# Shaping a minibinder against a DUF3958 domain-containing protein

Target, a DUF3958 domain-containing protein: MSQEIEKRISQCNQKLRNIFEEQNENRIALQNQERAEVSFHEWKNRSNRLFNRILETWHGDKEVFHLFTNMRQEIGQYERKLTFELENEKETLLKEKRHLSEKENDLSYEQQQLQREANT

Starting minibinder: MAKLKKKNKRKRRKKPRKSRKIWAKLMERIIQKLAEFAKRIQAASKKKGKGDPKKKRKKKKKFKKVIKKFIDELLKALKRLLE

The predicted pose of the binder on its target:
Amino acid sequence: MSQEIEKRISQCNQKLRNIFEEQNENRIALQNQERAEVSFHEWKNRSNRLFNRILETWHGDKEVFHLFTNMRQEIGQYERKLTFELENEKETLLKEKRHLSEKENDLSYEQQQLQREANT
Amino acid sequence: MAKLKKKNKRKRRKKPRKSRKIWAKLMERIIQKLAEFAKRIQAASKKKGKGDPKKKRKKKKKFKKVIKKFIDELLKALKRLLE
Repeated sequence: MSQEIEKRISQCNQKLRNIFEEQNENRIALQNQERAEVSFHEWKNRSNRLFNRILETWHGDKEVFHLFTNMRQEIGQYERKLTFELENEKETLLKEKRHLSEKENDLSYEQQQLQREANT
Repeated sequence: MAKLKKKNKRKRRKKPRKSRKIWAKLMERIIQKLAEFAKRIQAASKKKGKGDPKKKRKKKKKFKKVIKKFIDELLKALKRLLE
């Protein structure tokens, strides 16, 4: 009985340590996600400014102008897919954060109950 | 928490996230489109063989600089998305 409770406490604490490590990895991933979103937004703005300058310079050359606008359109498709993938990854990381917090709360409650049983 | 910072689980880092693979493929496609774009622009510039040769050569040299700088900036920013 007493040895069984101590074994269960030890198992619960190990699970909590694993959850804390996952929470730290999730926190770092969310920070990296935020940096990637900012960098990608800046890149999109810079890309737009550069394309506008190119189109202005070559405005009078219809063949070159159409080549640039076609390229801008083709790159834009991949830019939108990257935006979508960044948003999906953020939602995944936020869901993971919530699930890890729920698991931590459940394990902390179990650990607290086991500790009370061990003390009586 | 401070002790958890020192214990990094390297085992989970040996497989990249699925989203990183997707991002790398999308970046590779952008790189491919930029390379195609550079070839198309170079070909289009050859059709403009008339006019002042000195003025045309200066404009072509400036154009190549702008394109190279644009490609370098895009590649640099895209590389950061993988980190």

All structures and binding effects here are predictions, as none of these binders has been made or tested.

## Around target Phe40 and Leu67

Round 1 changes the binder's isoleucine 41 to valine in helix 1, and lysine 59 to histidine and leucine 81 to glutamate in helix 2. The variant underperforms in silico against the reference, the best design so far, which remains the starting sequence. Ile41 originally packs against target Leu67 and Phe68, Lys59 against Trp58, and Leu81 against Ala36 and Phe40. The variant cannot be placed reliably, so its contacts are unknown, though a charge beside Phe40 is plausibly unfavorable.

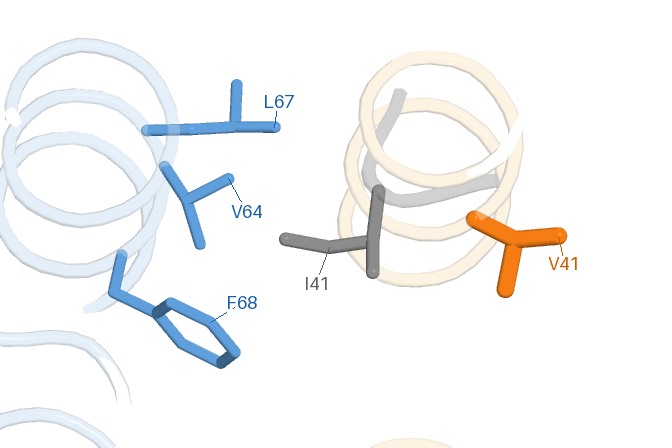
Isoleucine 41 to valine, overlaid on the earlier pose near target Leu67 and Phe68, with the old side chain gray, the new one orange and target residues blue. Each close-up shows one of several predicted models, with close polar atoms joined by dashes; the text follows the consensus of the predictions, so the two can differ.

Round 2 changes phenylalanine 37 to tyrosine in helix 1 and valine 66 to glutamate in helix 2. The pair is predicted to stabilize the complex and becomes the reference. Tyr37 keeps its ring against target Leu67 and Met71, trades Phe68 for Asn70, and hydrogen-bonds to Glu74. Position 66 exchanges packing on target Ile54 for a hydrogen bond to Trp58. Either new polar partnership could account for the gain.

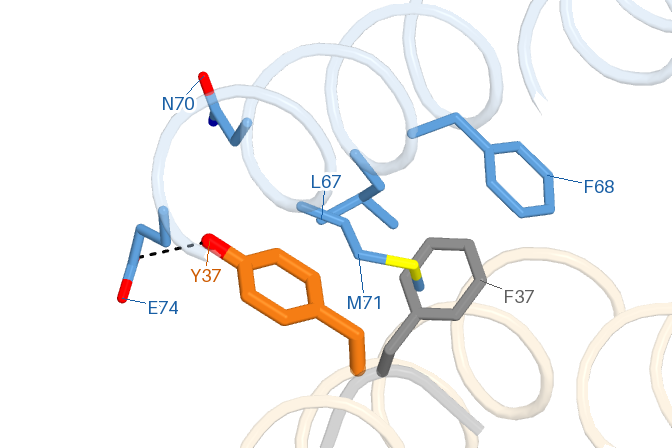
Phenylalanine 37 to tyrosine, with target Leu67, Asn70, Met71 and Glu74.

Round 3 changes alanine 44 to arginine in helix 1, plus arginine 80 to threonine and leucine 81 to histidine in helix 2. This design underperforms in silico and is dropped. The binder shifts, and Arg44 turns simple packing on target Glu63 into a salt bridge. Position 80 still only grazes the target, while position 81 leaves target Ser39 and Phe40 for Ala36. Both polar substitutes for Leu81 have accompanied setbacks, suggesting that this pose favors a nonpolar residue there.

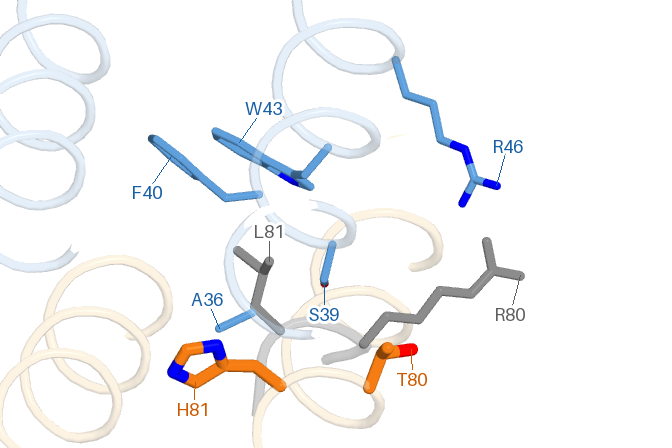
Leucine 81 to histidine and arginine 80 to threonine, near target Ala36, Ser39 and Phe40.

## Along the binder's two helices

In round 4, serine 19 to alanine in helix 1 joins glutamate 66 to arginine in helix 2. They are predicted to destabilize the complex severely. Ser19 had hydrogen-bonded to target Glu89, and Glu66 to Trp58; neither replacement keeps a steady contact, and the binder adopts a different pose. Alanine lacks the hydroxyl and arginine reverses the charge, so either could be responsible.

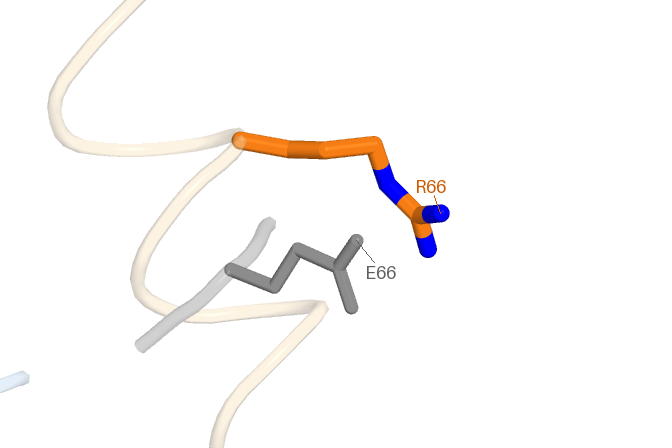
Glutamate 66 to arginine, with the old binder overlaid on the new pose and no target residue near enough to draw.

Round 5 changes arginine 29 to lysine in helix 1 and leucine 74 to methionine in helix 2. Predicted stability is about the same, and the reference stays. Lys29 rests on target Tyr78 as arginine did. Met74 retains the packing on target Ser47 and Leu50, though a backbone hydrogen bond to Trp43 disappears. Both replacements conserve side-chain character, which may explain the tolerance.

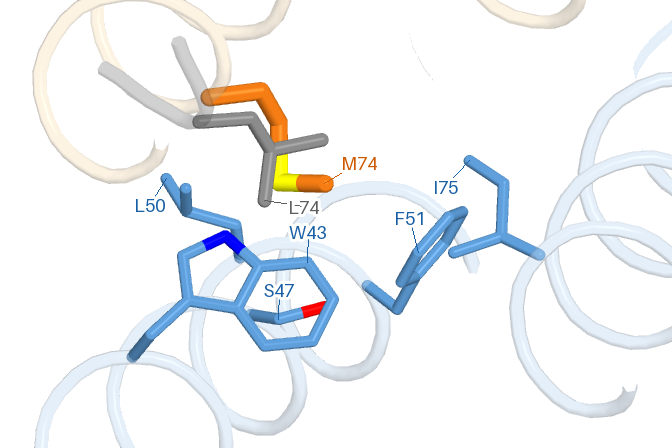
Leucine 74 to methionine, among target Trp43, Ser47 and Leu50.

Round 6 brings arginine 40 to tryptophan in helix 1 and phenylalanine 63 to leucine in helix 2. The result underperforms badly in silico. Trp40 adds target Glu63 to its existing partner Leu67, while Leu63 keeps target Trp58 and exchanges Val64 for Phe68. The binder shifts, and its Tyr37 stops packing against target Asn70 and Glu74. Added bulk at 40 or the lost ring at 63 may disturb the fit.

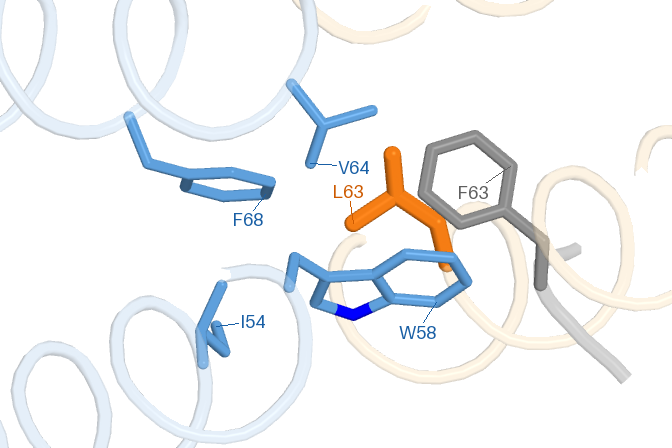
Phenylalanine 63 to leucine, with target Trp58, Val64 and Phe68.

Round 7 changes lysine 60 to leucine and alanine 77 to leucine, both in helix 2. This variant outperforms the reference in silico and replaces it. Position 60, previously without a steady partner, now brushes target Trp58. Position 77 moves from target Trp43 to Ser39 and Phe40. As the pose adjusts, binder Lys56 forms a salt bridge with target Asp61. Extra nonpolar surface beside aromatic rings probably helps, though the leucines' contributions cannot be separated.

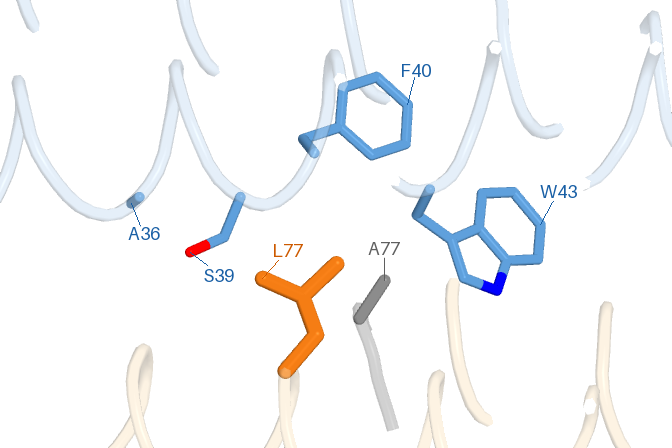
Alanine 77 to leucine near target Ser39, Phe40 and Trp43, with the old binder overlaid on the new pose.

Round 8 pairs methionine 27 to glutamate in helix 1 with lysine 59 to serine in helix 2. The model finds no clear difference, so neither is kept. Position 27 loses its hold on target Leu82. Ser59 gives up target Thr57 but stays against Trp58, adding a hydrogen bond. In the shifted pose, binder Arg40 pairs with target Glu74, so gains may offset losses.

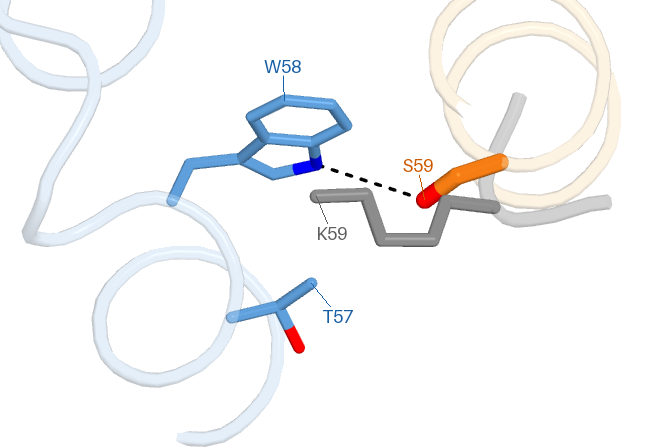
Lysine 59 to serine, beside target Thr57 and Trp58.

Round 9 changes isoleucine 67 to phenylalanine and leucine replaces phenylalanine 70, both in helix 2. The variant performs on a par with the reference in silico and is set aside. Where isoleucine only skimmed target Leu50 and Met71, Phe67 packs against Leu50, Phe51, Ile54 and Phe68. Leu70 keeps target Trp43, Ser47 and Leu50, adding Arg46 and a backbone hydrogen bond to Trp43. More contacts need not mean stronger predicted binding.

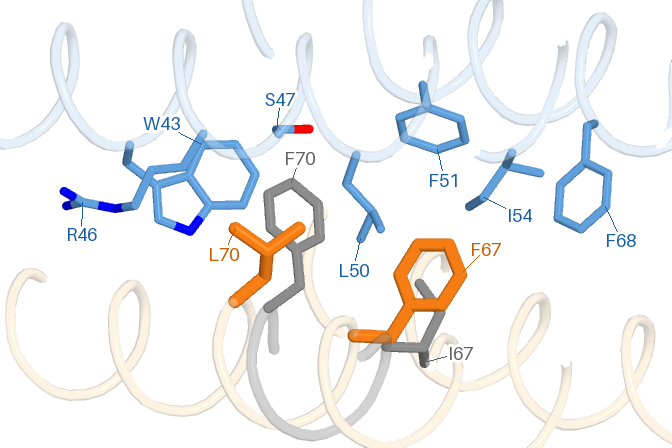
Phenylalanine 70 to leucine and isoleucine 67 to phenylalanine, with target Trp43, Leu50, Phe51 and Phe68.

## Target Trp43 and the stretch from Glu63 to Glu89

Round 10 changes tryptophan 23 to methionine in helix 1, with leucine 74 to methionine and arginine 80 to glutamine in helix 2. Together they are predicted to stabilize the complex, and all are carried forward. Met23 keeps target Leu82, Leu86 and Glu89, exchanging Gln33 for Glu85. Gln80 loses arginine's hydrogen bond to target Ser39. Met74 reaches target Phe40 as well as Trp43, unlike in round 5, so its value may depend on the pose adopted since then.

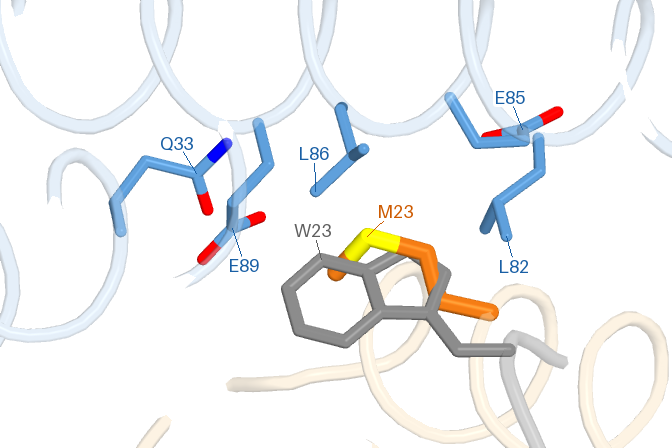
Tryptophan 23 to methionine, with target Leu82, Glu85, Leu86 and Glu89.

Round 11 changes methionine 23 to asparagine and lysine 33 to histidine in helix 1. A large destabilization is predicted. Asn23 withdraws from the target's leucines and makes only glancing contact with Glu85. His33 hydrogen-bonds to target Glu74 and Tyr78, but lysine's salt bridge to Glu74 is gone and the binder shifts. Asparagine may be too short, and a mostly neutral histidine a poor substitute for lysine's charge.

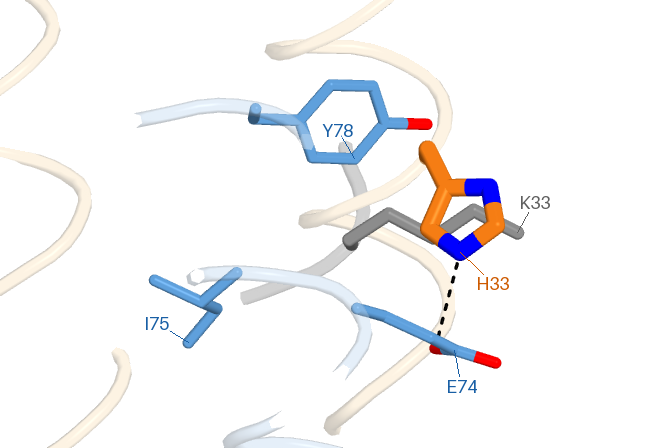
Lysine 33 to histidine, with target Glu74, Ile75 and Tyr78.

Round 12 changes alanine 44 to histidine in helix 1 and returns methionine 74 to leucine in helix 2. In silico, it underperforms. His44 adds a hydrogen bond to target Glu63 and packing on Leu67, while Leu74 keeps target Trp43 but loses Phe40. That loss could explain the decline, although both larger residues tried at 44 have now appeared in poorer designs.

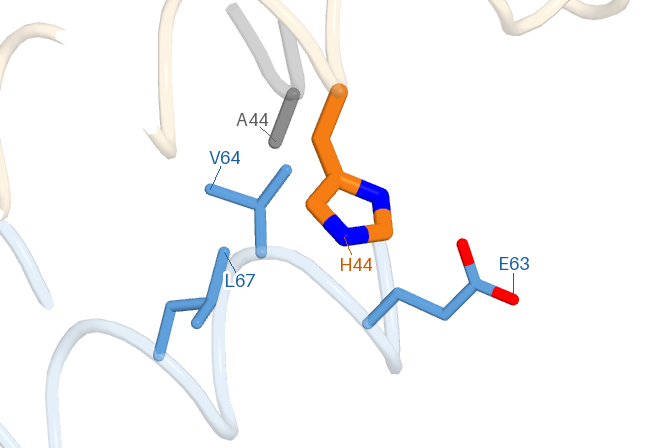
Alanine 44 to histidine, near target Glu63, Val64 and Leu67.

Round 13 combines leucine 26 to proline in helix 1 with glutamate 73 to aspartate in helix 2. Predicted stability hardly moves, and the reference stands. Pro26 keeps target Lys81 and Leu82 but loses Tyr78. Asp73 preserves the salt bridge to target Arg46 while leaving Trp43. Proline usually strains a helix, and the contacts do not explain why it is tolerated here.

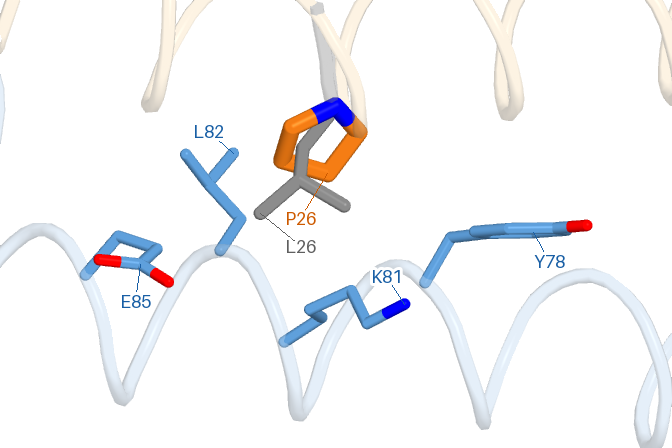
Leucine 26 to proline, with target Tyr78, Lys81 and Leu82.

## The binder's N-terminal loop and target Arg46

Round 14 changes lysine 15 to arginine in the loop and again glutamate 73 to aspartate. The variant matches the reference in silico and is not retained. Lys15 only grazed target Ala29, and arginine finds no steady partner. Asp73 again loses target Trp43 but pairs with Arg46, suggesting that charge matters more than length there.

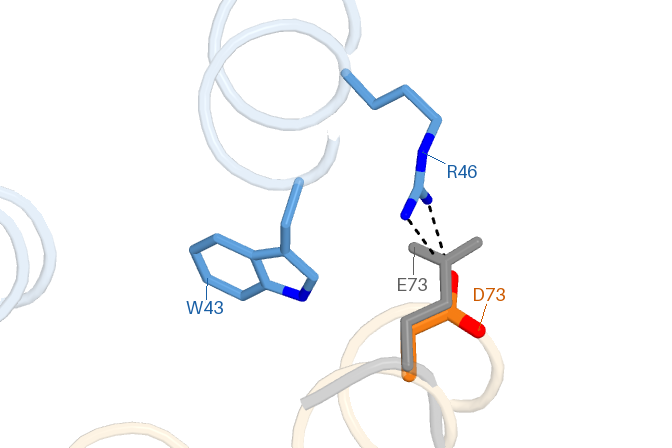
Glutamate 73 to aspartate, beside target Trp43 and Arg46.

Round 15 changes lysine 6 to threonine and lysine 15 to arginine, both in the loop. No appreciable effect is predicted, and neither is kept. Position 6 has no lasting target contact before or after, and position 15 again loses its faint touch on target Ala29. These positions seem to contribute little.

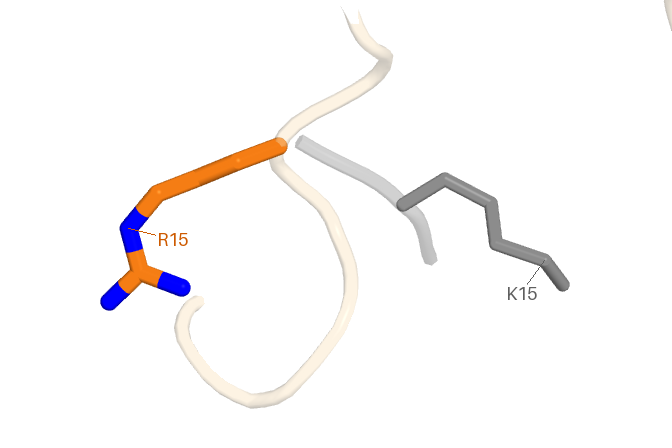
Lysine 15 to arginine, with the old binder overlaid on the new pose and no target residue within drawing range.

## Facing target Tyr78, Leu82 and Leu50

Round 16 changes arginine 29 to tyrosine and lysine 33 to asparagine in helix 1. The pair is predicted to destabilize the complex strongly. Tyr29 keeps target Tyr78 and adds Glu74, but Asn33 loses both residues, salt bridge included. The binder shifts, drawing its Met23 away from target Glu85, Leu86 and Glu89. Both variants lacking Lys33 fare much worse, which implicates its charge pair, although each carries another replacement.

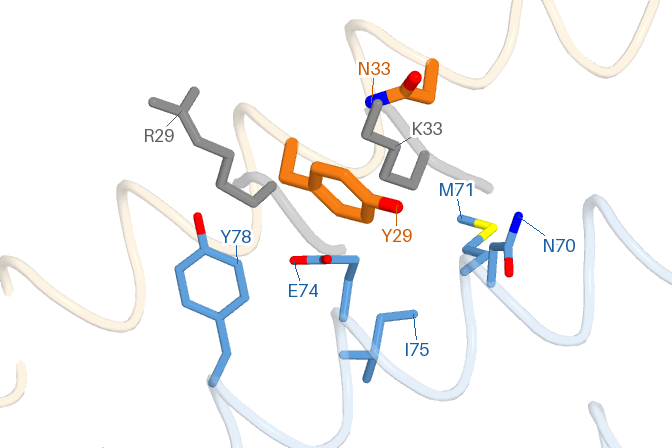
Arginine 29 to tyrosine and lysine 33 to asparagine near target Glu74 and Tyr78, with the old binder overlaid on the new pose.

Round 17 changes methionine 23 to glutamine in helix 1 and phenylalanine 70 to leucine in helix 2. It outperforms in silico, becoming the new reference. Gln23 leaves target Glu85 and Glu89 but, being longer than asparagine, still reaches Leu82 and Leu86. Leu70 preserves phenylalanine's contacts with target Trp43, Arg46, Ser47 and Leu50. Binder Arg17 gains a salt bridge to target Glu96, and Ser19 moves its hydrogen bond from Glu89 to Glu85. The benefit may therefore be indirect.

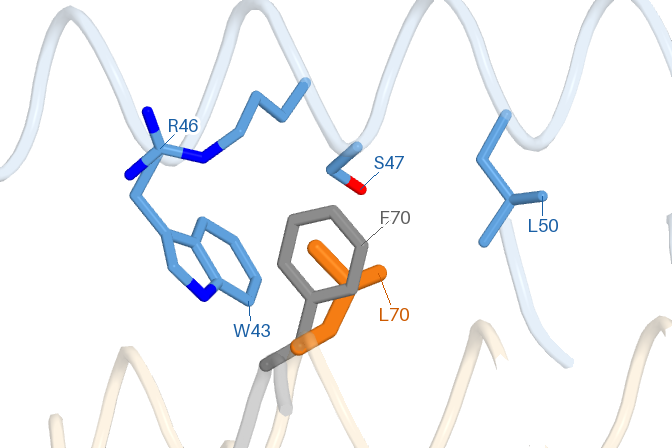
Phenylalanine 70 to leucine, among target Trp43, Arg46, Ser47 and Leu50.

Round 18 changes lysine 7 to proline in the loop and arginine 29 to lysine in helix 1. Predicted stability is essentially unchanged, leaving the reference in place. Position 7 has no steady target contact in either form, and Lys29 again takes over arginine's packing on target Tyr78.

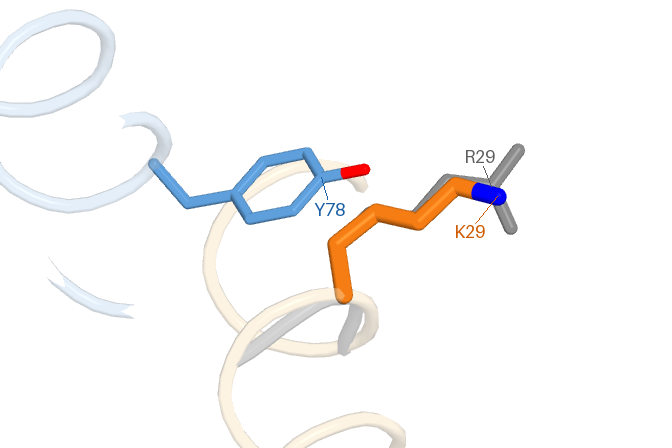
Arginine 29 to lysine, against target Tyr78.

## The whole interface

The best design is that of round 17, which far outperforms the start in silico and has a confidently predicted interface: MAKLKKKNKRKRRKKPRKSRKIQAKLMERIIQKLAEYAKRIQAASKKKGKGDPKKKRKKLKKFKKEIKKLIDEMLKLLKQLLE

Its new residues are Gln23, Tyr37, Leu60, Glu66, Leu70, Met74, Leu77 and Gln80.

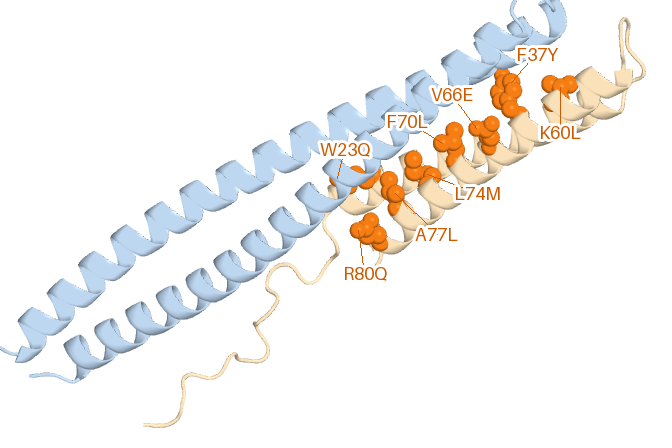
The final complex, with the target pale blue, the binder pale orange and side chains that differ from the start as orange spheres.

Since replacements always came in groups, preferences at single positions remain inferences. Along helix 1, the predictions favor binder Arg17 and Ser19 facing the acidic patch of target Glu85, Glu89 and Glu96, and a side chain at 23 long enough to reach target Leu82 and Leu86. Binder Ile30 and Leu34 supply packing on target Trp43. Lysine at 33 and tyrosine at 37 provide a charge and a hydroxyl for target Glu74, while lying against Tyr78 and Met71 respectively.

Along helix 2, the predictions favor nonpolar side chains: Leu60 and Phe63 against target Trp58, Leu70 against Trp43 and Leu50, and Met74 and Leu77 against Phe40. Complementary charges flank them, with binder Lys56 facing target Asp61, Glu66 now paired with Arg53, and either acid at 73 meeting Arg46.

The modelled setbacks argue against removing Lys33, shortening position 23 to asparagine or enlarging Ala44. They also caution against alanine at 19 with arginine at 66, and tryptophan at 40 with leucine at 63. Polar residues at 81 accompanied losses early on, although that position has no steady contact in the final complex. The replacements tried at loop positions 6, 7 and 15 offer no predicted gain.